# Shaping a minibinder against a cytochrome c domain

The target is a cytochrome c domain-containing protein from Betaproteobacteria.

Target sequence: MSFARTLAATLGASATLACLSTADAASPRCPESRATKKAPDDYLQRKNPVAPEAYKKKVAEEIFFGDGLSIACASCHGAKGDGAGDMASMFDPPPRNFRCKATMADVPDGQVFWVVRFGSPGTSMPPHKHLSDERIWQVVLYLRQLAN

Starting minibinder: QITARQLIERFAKVMPKLLALKKEERIMLIKDAIKWLYHLKEKLENSEIDYKEEVEVVEKQIEILKKLLEKTKAQ

In silico complex, binder last:
């Protein structure tokens, strides 16, 4: 019975890998198409108000790698932000690969902000309603640096 | 629709990764996993679908992780 489950997963993965293998050998999930809920328009229109010179990398890293108060981004997204964190195998769809420039270029800052604040409906991404707007915007800048 | 069997299989895949971590990283990951499992439990309990079996699987996993957390802290 274990073999049958493995075969089914392999067949499904093979079809998916065929689509992904044409994109980027170094980043297995790049580009990726994902049907997740769009933020409301008032969030989609928001631009990150934090200027590059006001970027606080240490603040963003505390949130990304965890401060003990909230779930660390890296627990799911990985220390490199590639969607391959230690918890990632628990999730379908898997965590987004922030290192994929092709994918992230199509995701506005306001969408990222909204997903961090409220989670992504239909996925395992939890809300982080306790984070201030400023701290979320710092994380958004951090995430953009991951995509090169 | 998530099932109890799928949850058991996914939790089993995470456990070896957790045990391979160094003490401090393992403690952090366990705490995050527990927080996420409580979030999952709440979502399953609030669903119109009866997820009683799935909630029980989540509750058991939380207890396993709480015990592992205390054991890891004592190392």

All structures and binding effects described here are computed, and none has been measured.

## Around target Asp86 and the Pro126 loop

Swap in Glu25Arg and the design ends up a stronger predicted binder. Glu25, in the binder's second helix, has no lasting contact with the target, whereas Arg25 forms a salt bridge with target Asp86. The gain could come from adding an attraction, from removing a negative charge near another, or from both. This variant becomes the reference, the best design so far and the one on which further changes are made.

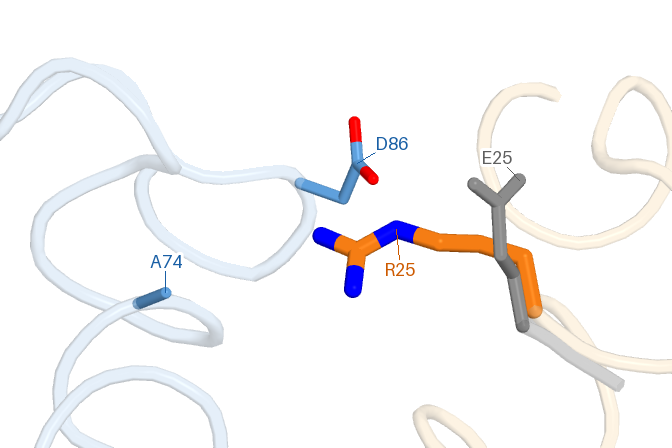
Glu25Arg beside target Ala74 and Asp86, with the old side chain in gray, the new one in orange and target residues in blue. The close-ups each come from a single predicted structure, whose polar contacts are dashed; the text follows the consensus of the predictions, so the two can differ.

Checked in silico, Arg25Gln looks like a wash. The salt bridge to target Asp86 disappears, as does the packing of binder Leu21 against that residue. Since neutral glutamine does about as well as arginine, the earlier gain probably owes more to removing glutamate than to forming the bridge. The reference keeps Arg25.

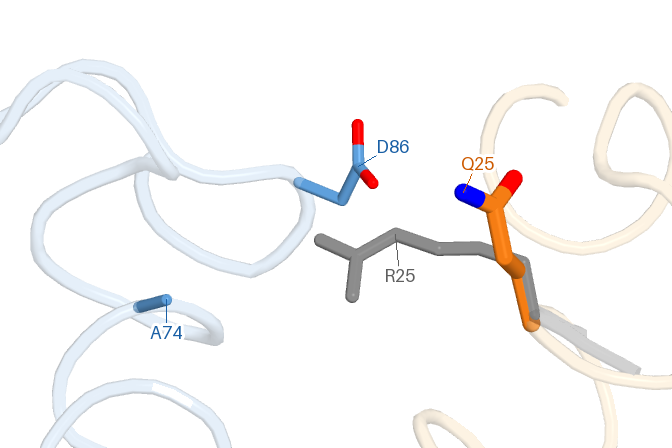
Arg25Gln beside target Ala74 and Asp86.

The modelled interface after Lys17Arg and His39Trp is plausibly more stable. In the binder's first helix, Lys17 only grazes target Asp86 and Ser89, while Arg17 makes a salt bridge with Asp86. In the second helix, Trp39 keeps the histidine's contacts with target Pro126 and Pro127 and extends to Ser124, as suits a broad aromatic face lying against proline rings. Binder Val14 also picks up target Met87. The credit cannot be divided between the two changes, and both enter the reference.

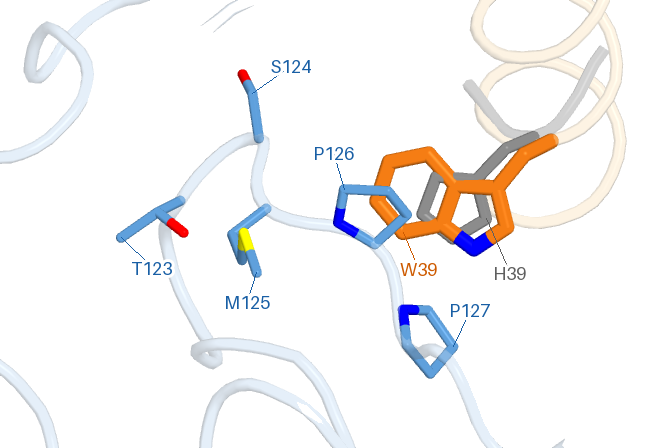
His39Trp beside the target loop from Thr123 to Pro127.

With Arg17Tyr swapped in, the design is predicted to bind more weakly. Tyrosine gives up the salt bridge to target Asp86 and finds no stable partner in its place. This suggests that arginine is useful here, though it does not tell us what binder Trp39 contributes. Arg17 stays.

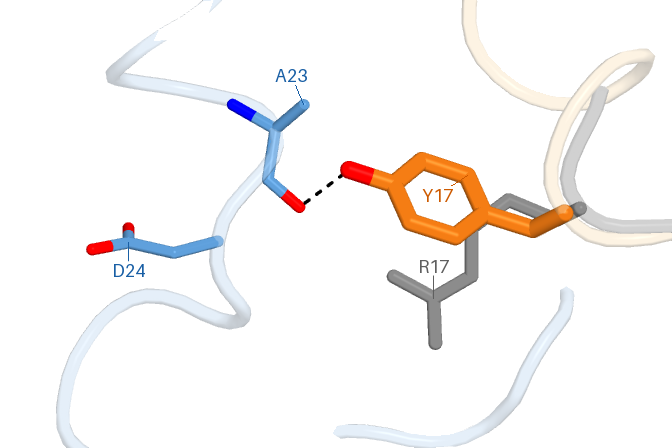
Arg17Tyr with target Ala23 and Asp24, the old binder laid onto the new pose.

## Target Met87, Met90 and Ser75

In silico, Phe11Leu looks like an even trade. In the reference, Phe11 of the binder's first helix makes no persistent contact, while Leu11 rests against target Met90. Binder Arg17 also gains packing against target Asp86. Added contacts evidently need not improve a design, and Phe11 is retained.

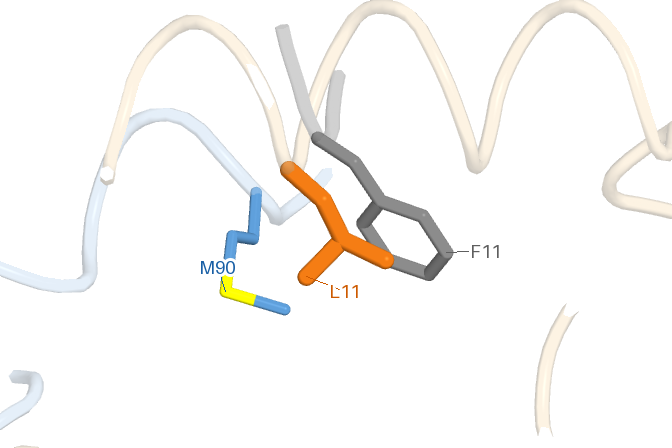
Phe11Leu beside target Met90.

After Asp32Thr and Ala33Ile, the predicted interface is plausibly less stable. Asp32, in the binder's second helix, lies against target Ile71 and Ser75 and hydrogen bonds to Ser75 and the Ala72 backbone. Thr32 exchanges all this for a contact with target Met87. Binder Ile33 keeps the alanine's contact with target Met87 and adds Met90, but binder Lys13, Val14 and Leu21 lose their contacts with target Ser89, Met87 and Asp86, respectively. Lost hydrogen bonds or added bulk could be responsible, and neither change is kept.

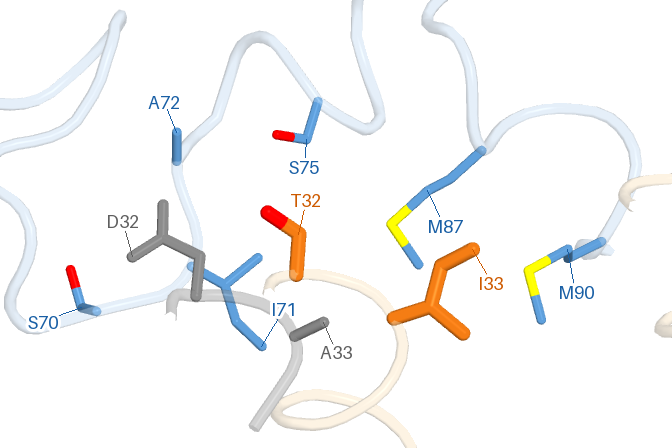
Asp32Thr and Ala33Ile among target Ile71, Ala72, Ser75, Met87 and Met90.

## The target stretch from Asp86 to Asp92

Swap in Arg25Glu and the design ends up a far weaker predicted binder. The complex can no longer be modelled reliably, so there are no new contacts to interpret. Repulsion is a likely cause, since a carboxylate replaces a salt-bridge partner of target Asp86. The starting design does form a modelled interface with Glu25, however, and the contacts do not explain why the penalty is now so large. Arg25 stays.

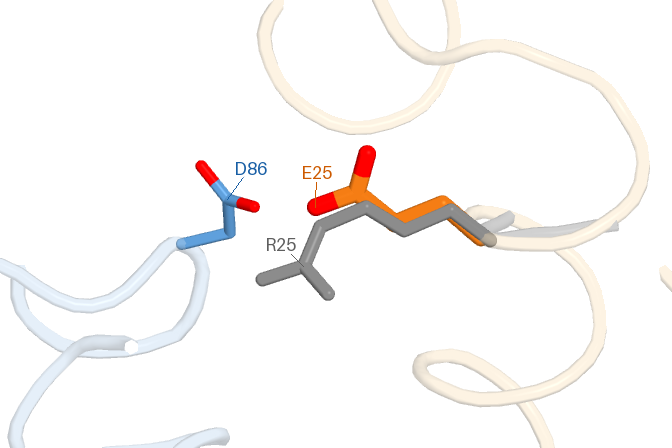
Arg25Glu beside target Asp86, with the variant laid onto the reference pose.

Checked computationally, Arg10Tyr looks like a major downgrade. Arg10, in the binder's first helix, lies against target Met90 and Asp92 and forms a salt bridge with the latter. Tyrosine preserves only the Met90 contact, and binder Val14 loses target Met87. Arginine seems to suit this site by offering a hydrocarbon stem to the methionine and a positive tip to the aspartate. The reference is unchanged.

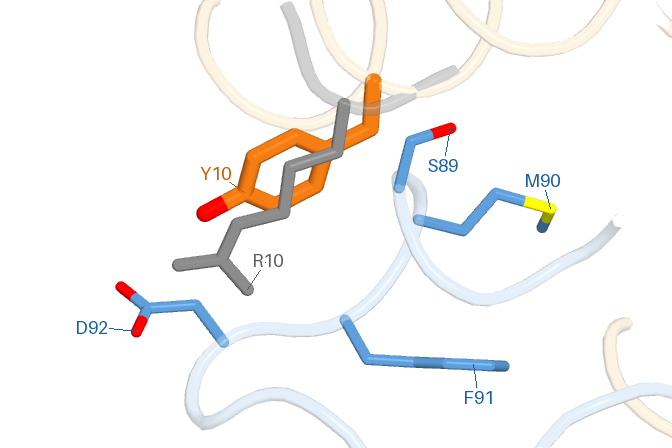
Arg10Tyr beside target Ser89, Met90, Phe91 and Asp92.

The computed interface after Arg10Glu is plausibly far less stable. Glutamate merely brushes target Ser89 and Met90, and binder Val14 again loses target Met87. Besides giving up the packing and the salt bridge, the new side chain probably repels target Asp92. The reference keeps Arg10.

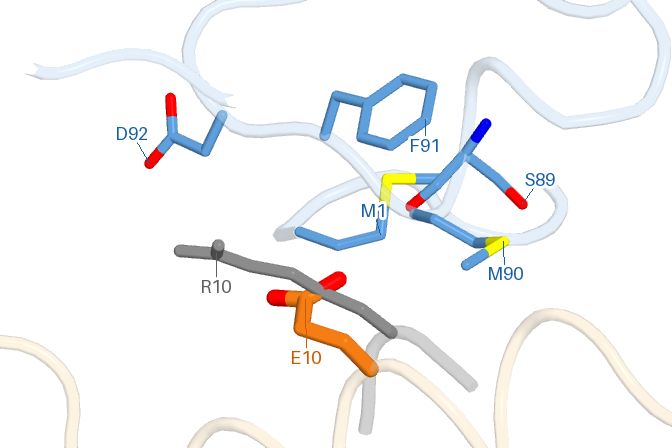
Arg10Glu with target Ser89, Met90, Phe91 and Asp92.

Introduce Arg10Leu and Leu21Gly together and predicted binding ends up much weaker. Binder Leu10 holds on to target Met90 but not Asp92. Gly21, in the loop between the binder's first two helices, loses the leucine's contact with target Asp86, and binder Leu29 loses target Met87. The two effects cannot be separated, but all three replacements of Arg10 lack the Asp92 salt bridge and fare badly. Neither change is carried forward.

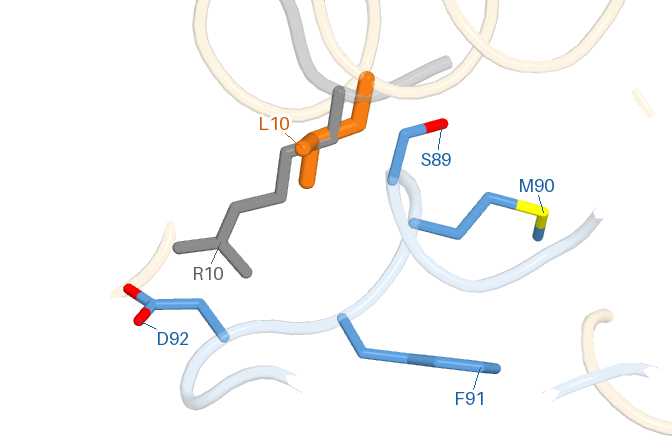
Arg10Leu beside target Ser89, Met90, Phe91 and Asp92.

Tested in silico, Val14Ala appears to make little difference. Val14, in the binder's first helix, touches target Met87 and Met90, while the shorter alanine reaches only Met90. The valine's contact with Met87 therefore seems to be worth little, and its loss probably does not explain the earlier setbacks. Val14 remains in the reference.

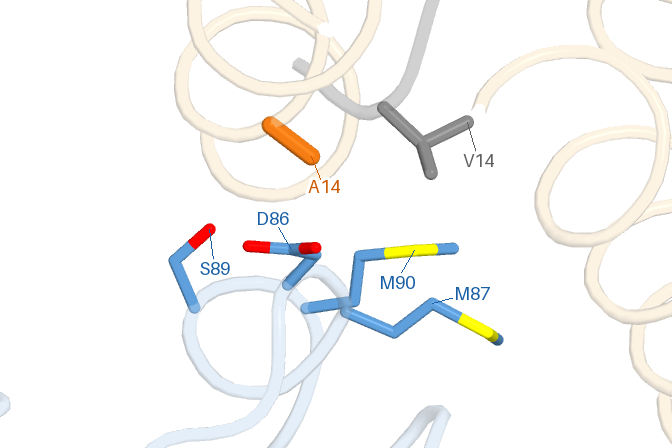
Val14Ala beside target Asp86, Met87, Ser89 and Met90.

## Along the binder's second helix

With Met28Gln and Asp32Ser, the modelled interface is plausibly less stable. Binder position 28 stays peripheral, skimming target Phe65 before and both Phe65 and Gly66 afterward. Binder Ser32 keeps the hydrogen bonds to target Ala72 and Ser75 but loses the packing against Ile71 and Ser75, while binder Lys35 gains a contact with target Ser70. Hydrogen bonding alone may not replace what aspartate provides, although Met28Gln could also be at fault. Both changes are dropped.

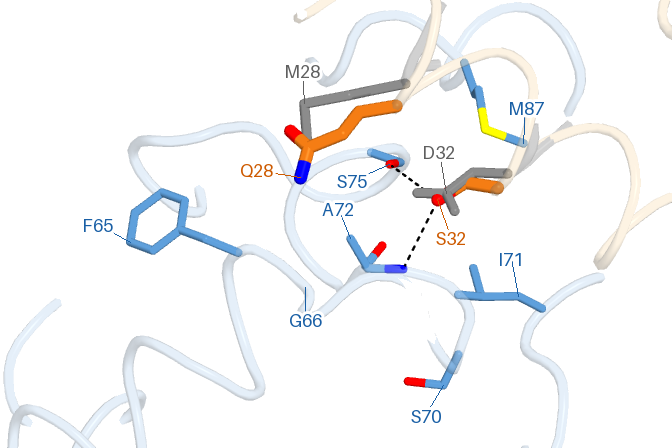
Met28Gln and Asp32Ser with target Phe65, Gly66, Ile71, Ala72 and Ser75.

Swap in Leu29Ile and the design is expected to bind more strongly. Binder Leu29 sits against target Ser75, Asp86 and Met87, and isoleucine keeps only Ser75 and Asp86. The contacts do not explain the gain, though branching closer to the backbone may give a better local fit. Ile29 joins the reference.

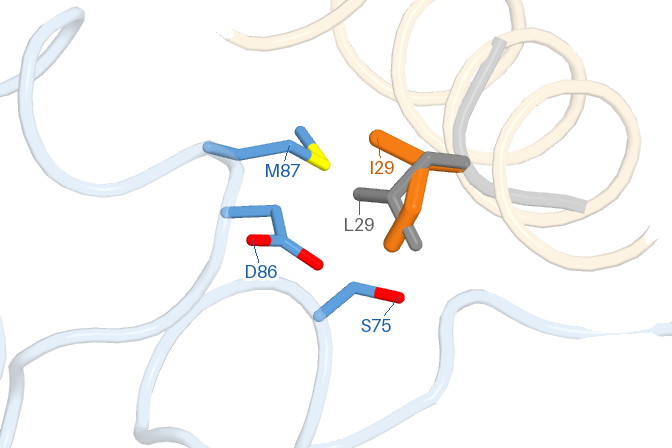
Leu29Ile beside target Ser75, Asp86 and Met87.

Checked in silico, the pair Ile29Thr and Ala33Pro looks like a severe downgrade. In the reference, binder Ile29 meets target Ser75 and Asp86, and binder Ala33 meets target Met87. The variant has no trustworthy placement on the target. Proline lacks the backbone NH that a helix uses for hydrogen bonding and may distort this one, while threonine offers less nonpolar surface than isoleucine. Either could contribute, and neither is kept.

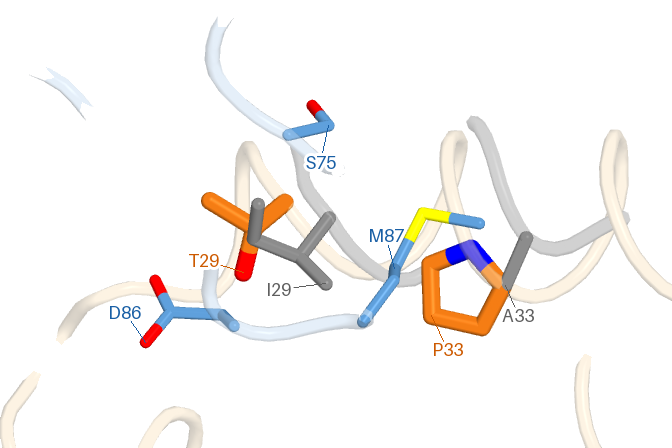
Ile29Thr and Ala33Pro beside target Ser75, Asp86 and Met87, with the variant laid onto the reference pose.

The predicted interface after Lys35Phe is plausibly much less stable. Binder Lys35 lies along target Ile71, and in the starting design it also hydrogen bonds to the backbone of target Gly68 and Leu69. With phenylalanine, no dependable bound arrangement emerges. A rigid ring may suit this loop less well than a flexible chain with a polar tip, but there are no new contacts to confirm that. Lys35 stays.

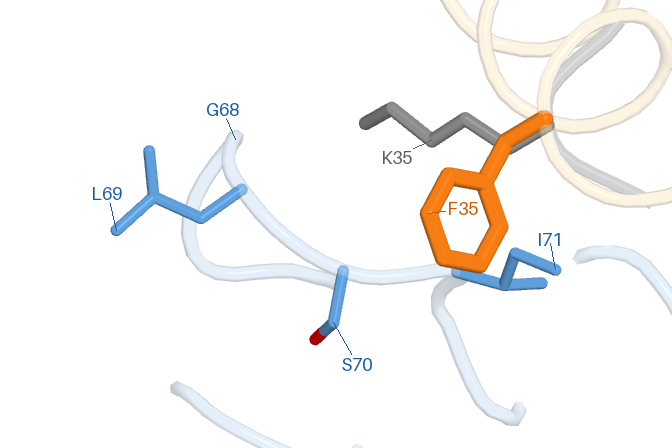
Lys35Phe beside target Gly68, Leu69, Ser70 and Ile71, with the variant laid onto the reference pose.

## The binder's first helix opposite target Met90

Put in Val14Phe and the design ends up a stronger predicted binder. In the current reference, binder Val14 touches only target Met90. Phe14 spans target Met87 and Met90, and a backbone hydrogen bond links it to target Ser89, although binder Phe11 loses a contact it has with Met90 in this reference. Aromatic rings pack well against methionine, so perhaps alanine and valine behave alike because both are too small to cover this surface. Phe14 is carried forward.

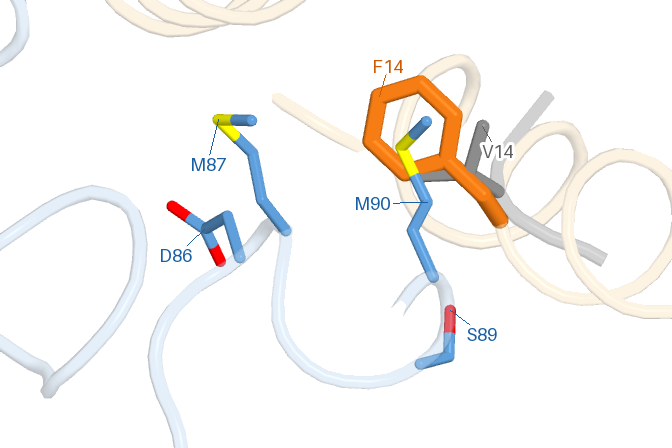
Val14Phe beside target Asp86, Met87, Ser89 and Met90.

## The whole interface

The best design combines Val14Phe, Lys17Arg, Glu25Arg, Leu29Ile and His39Trp. It is predicted to bind far better than the starting design, and its interface is modelled with confidence.

Final sequence: QITARQLIERFAKFMPRLLALKKERRIMIIKDAIKWLYWLKEKLENSEIDYKEEVEVVEKQIEILKKLLEKTKAQ

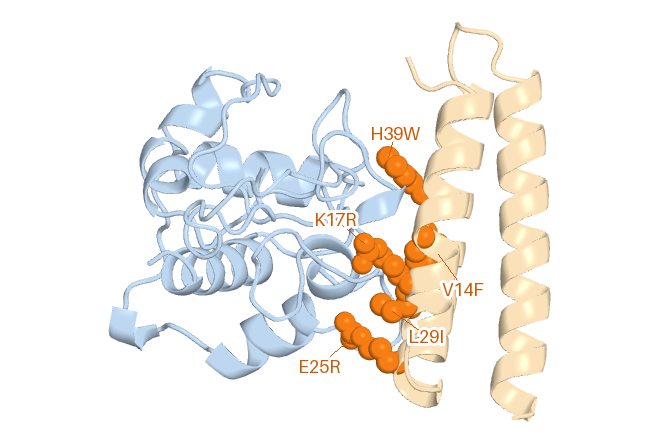
The final complex, with the target in pale blue, the binder in pale orange and the side chains that differ from the start as orange spheres.

The predictions favor positive charge opposite the target's aspartates. The clearest case is binder Arg10, which pairs with target Asp92. Near target Asp86, binder position 25 accepts arginine or, in the one background tried, glutamine, with binder Leu21 packing alongside. Arginine is also preferred to tyrosine at binder position 17, although its salt bridge is not a steady feature of the final model.

For the target's nonpolar surfaces, the favored design uses aromatic side chains. Binder Phe14 covers target Met87 and Met90, and binder Trp39, never tested alone, lies over target Ser124, Pro126 and Pro127. Binder Trp36, never varied, touches both patches as well as target Ile71 and Phe91, and hydrogen bonds to the Ser124 backbone. Elsewhere on the binder's second helix, the predictions favor branched, nonpolar Ile29 and support keeping Asp32 for its hydrogen bonds and packing, small Ala33 against target Met87, and flexible Lys35 against target Ile71.

In the binder, they argue against glutamate at position 10 or 25, tyrosine at 10 or 17, and phenylalanine at 35. Replacing Asp32, putting bulk or proline at 33, and using glycine at 21 or threonine at 29 also look risky, though that evidence comes only from paired changes.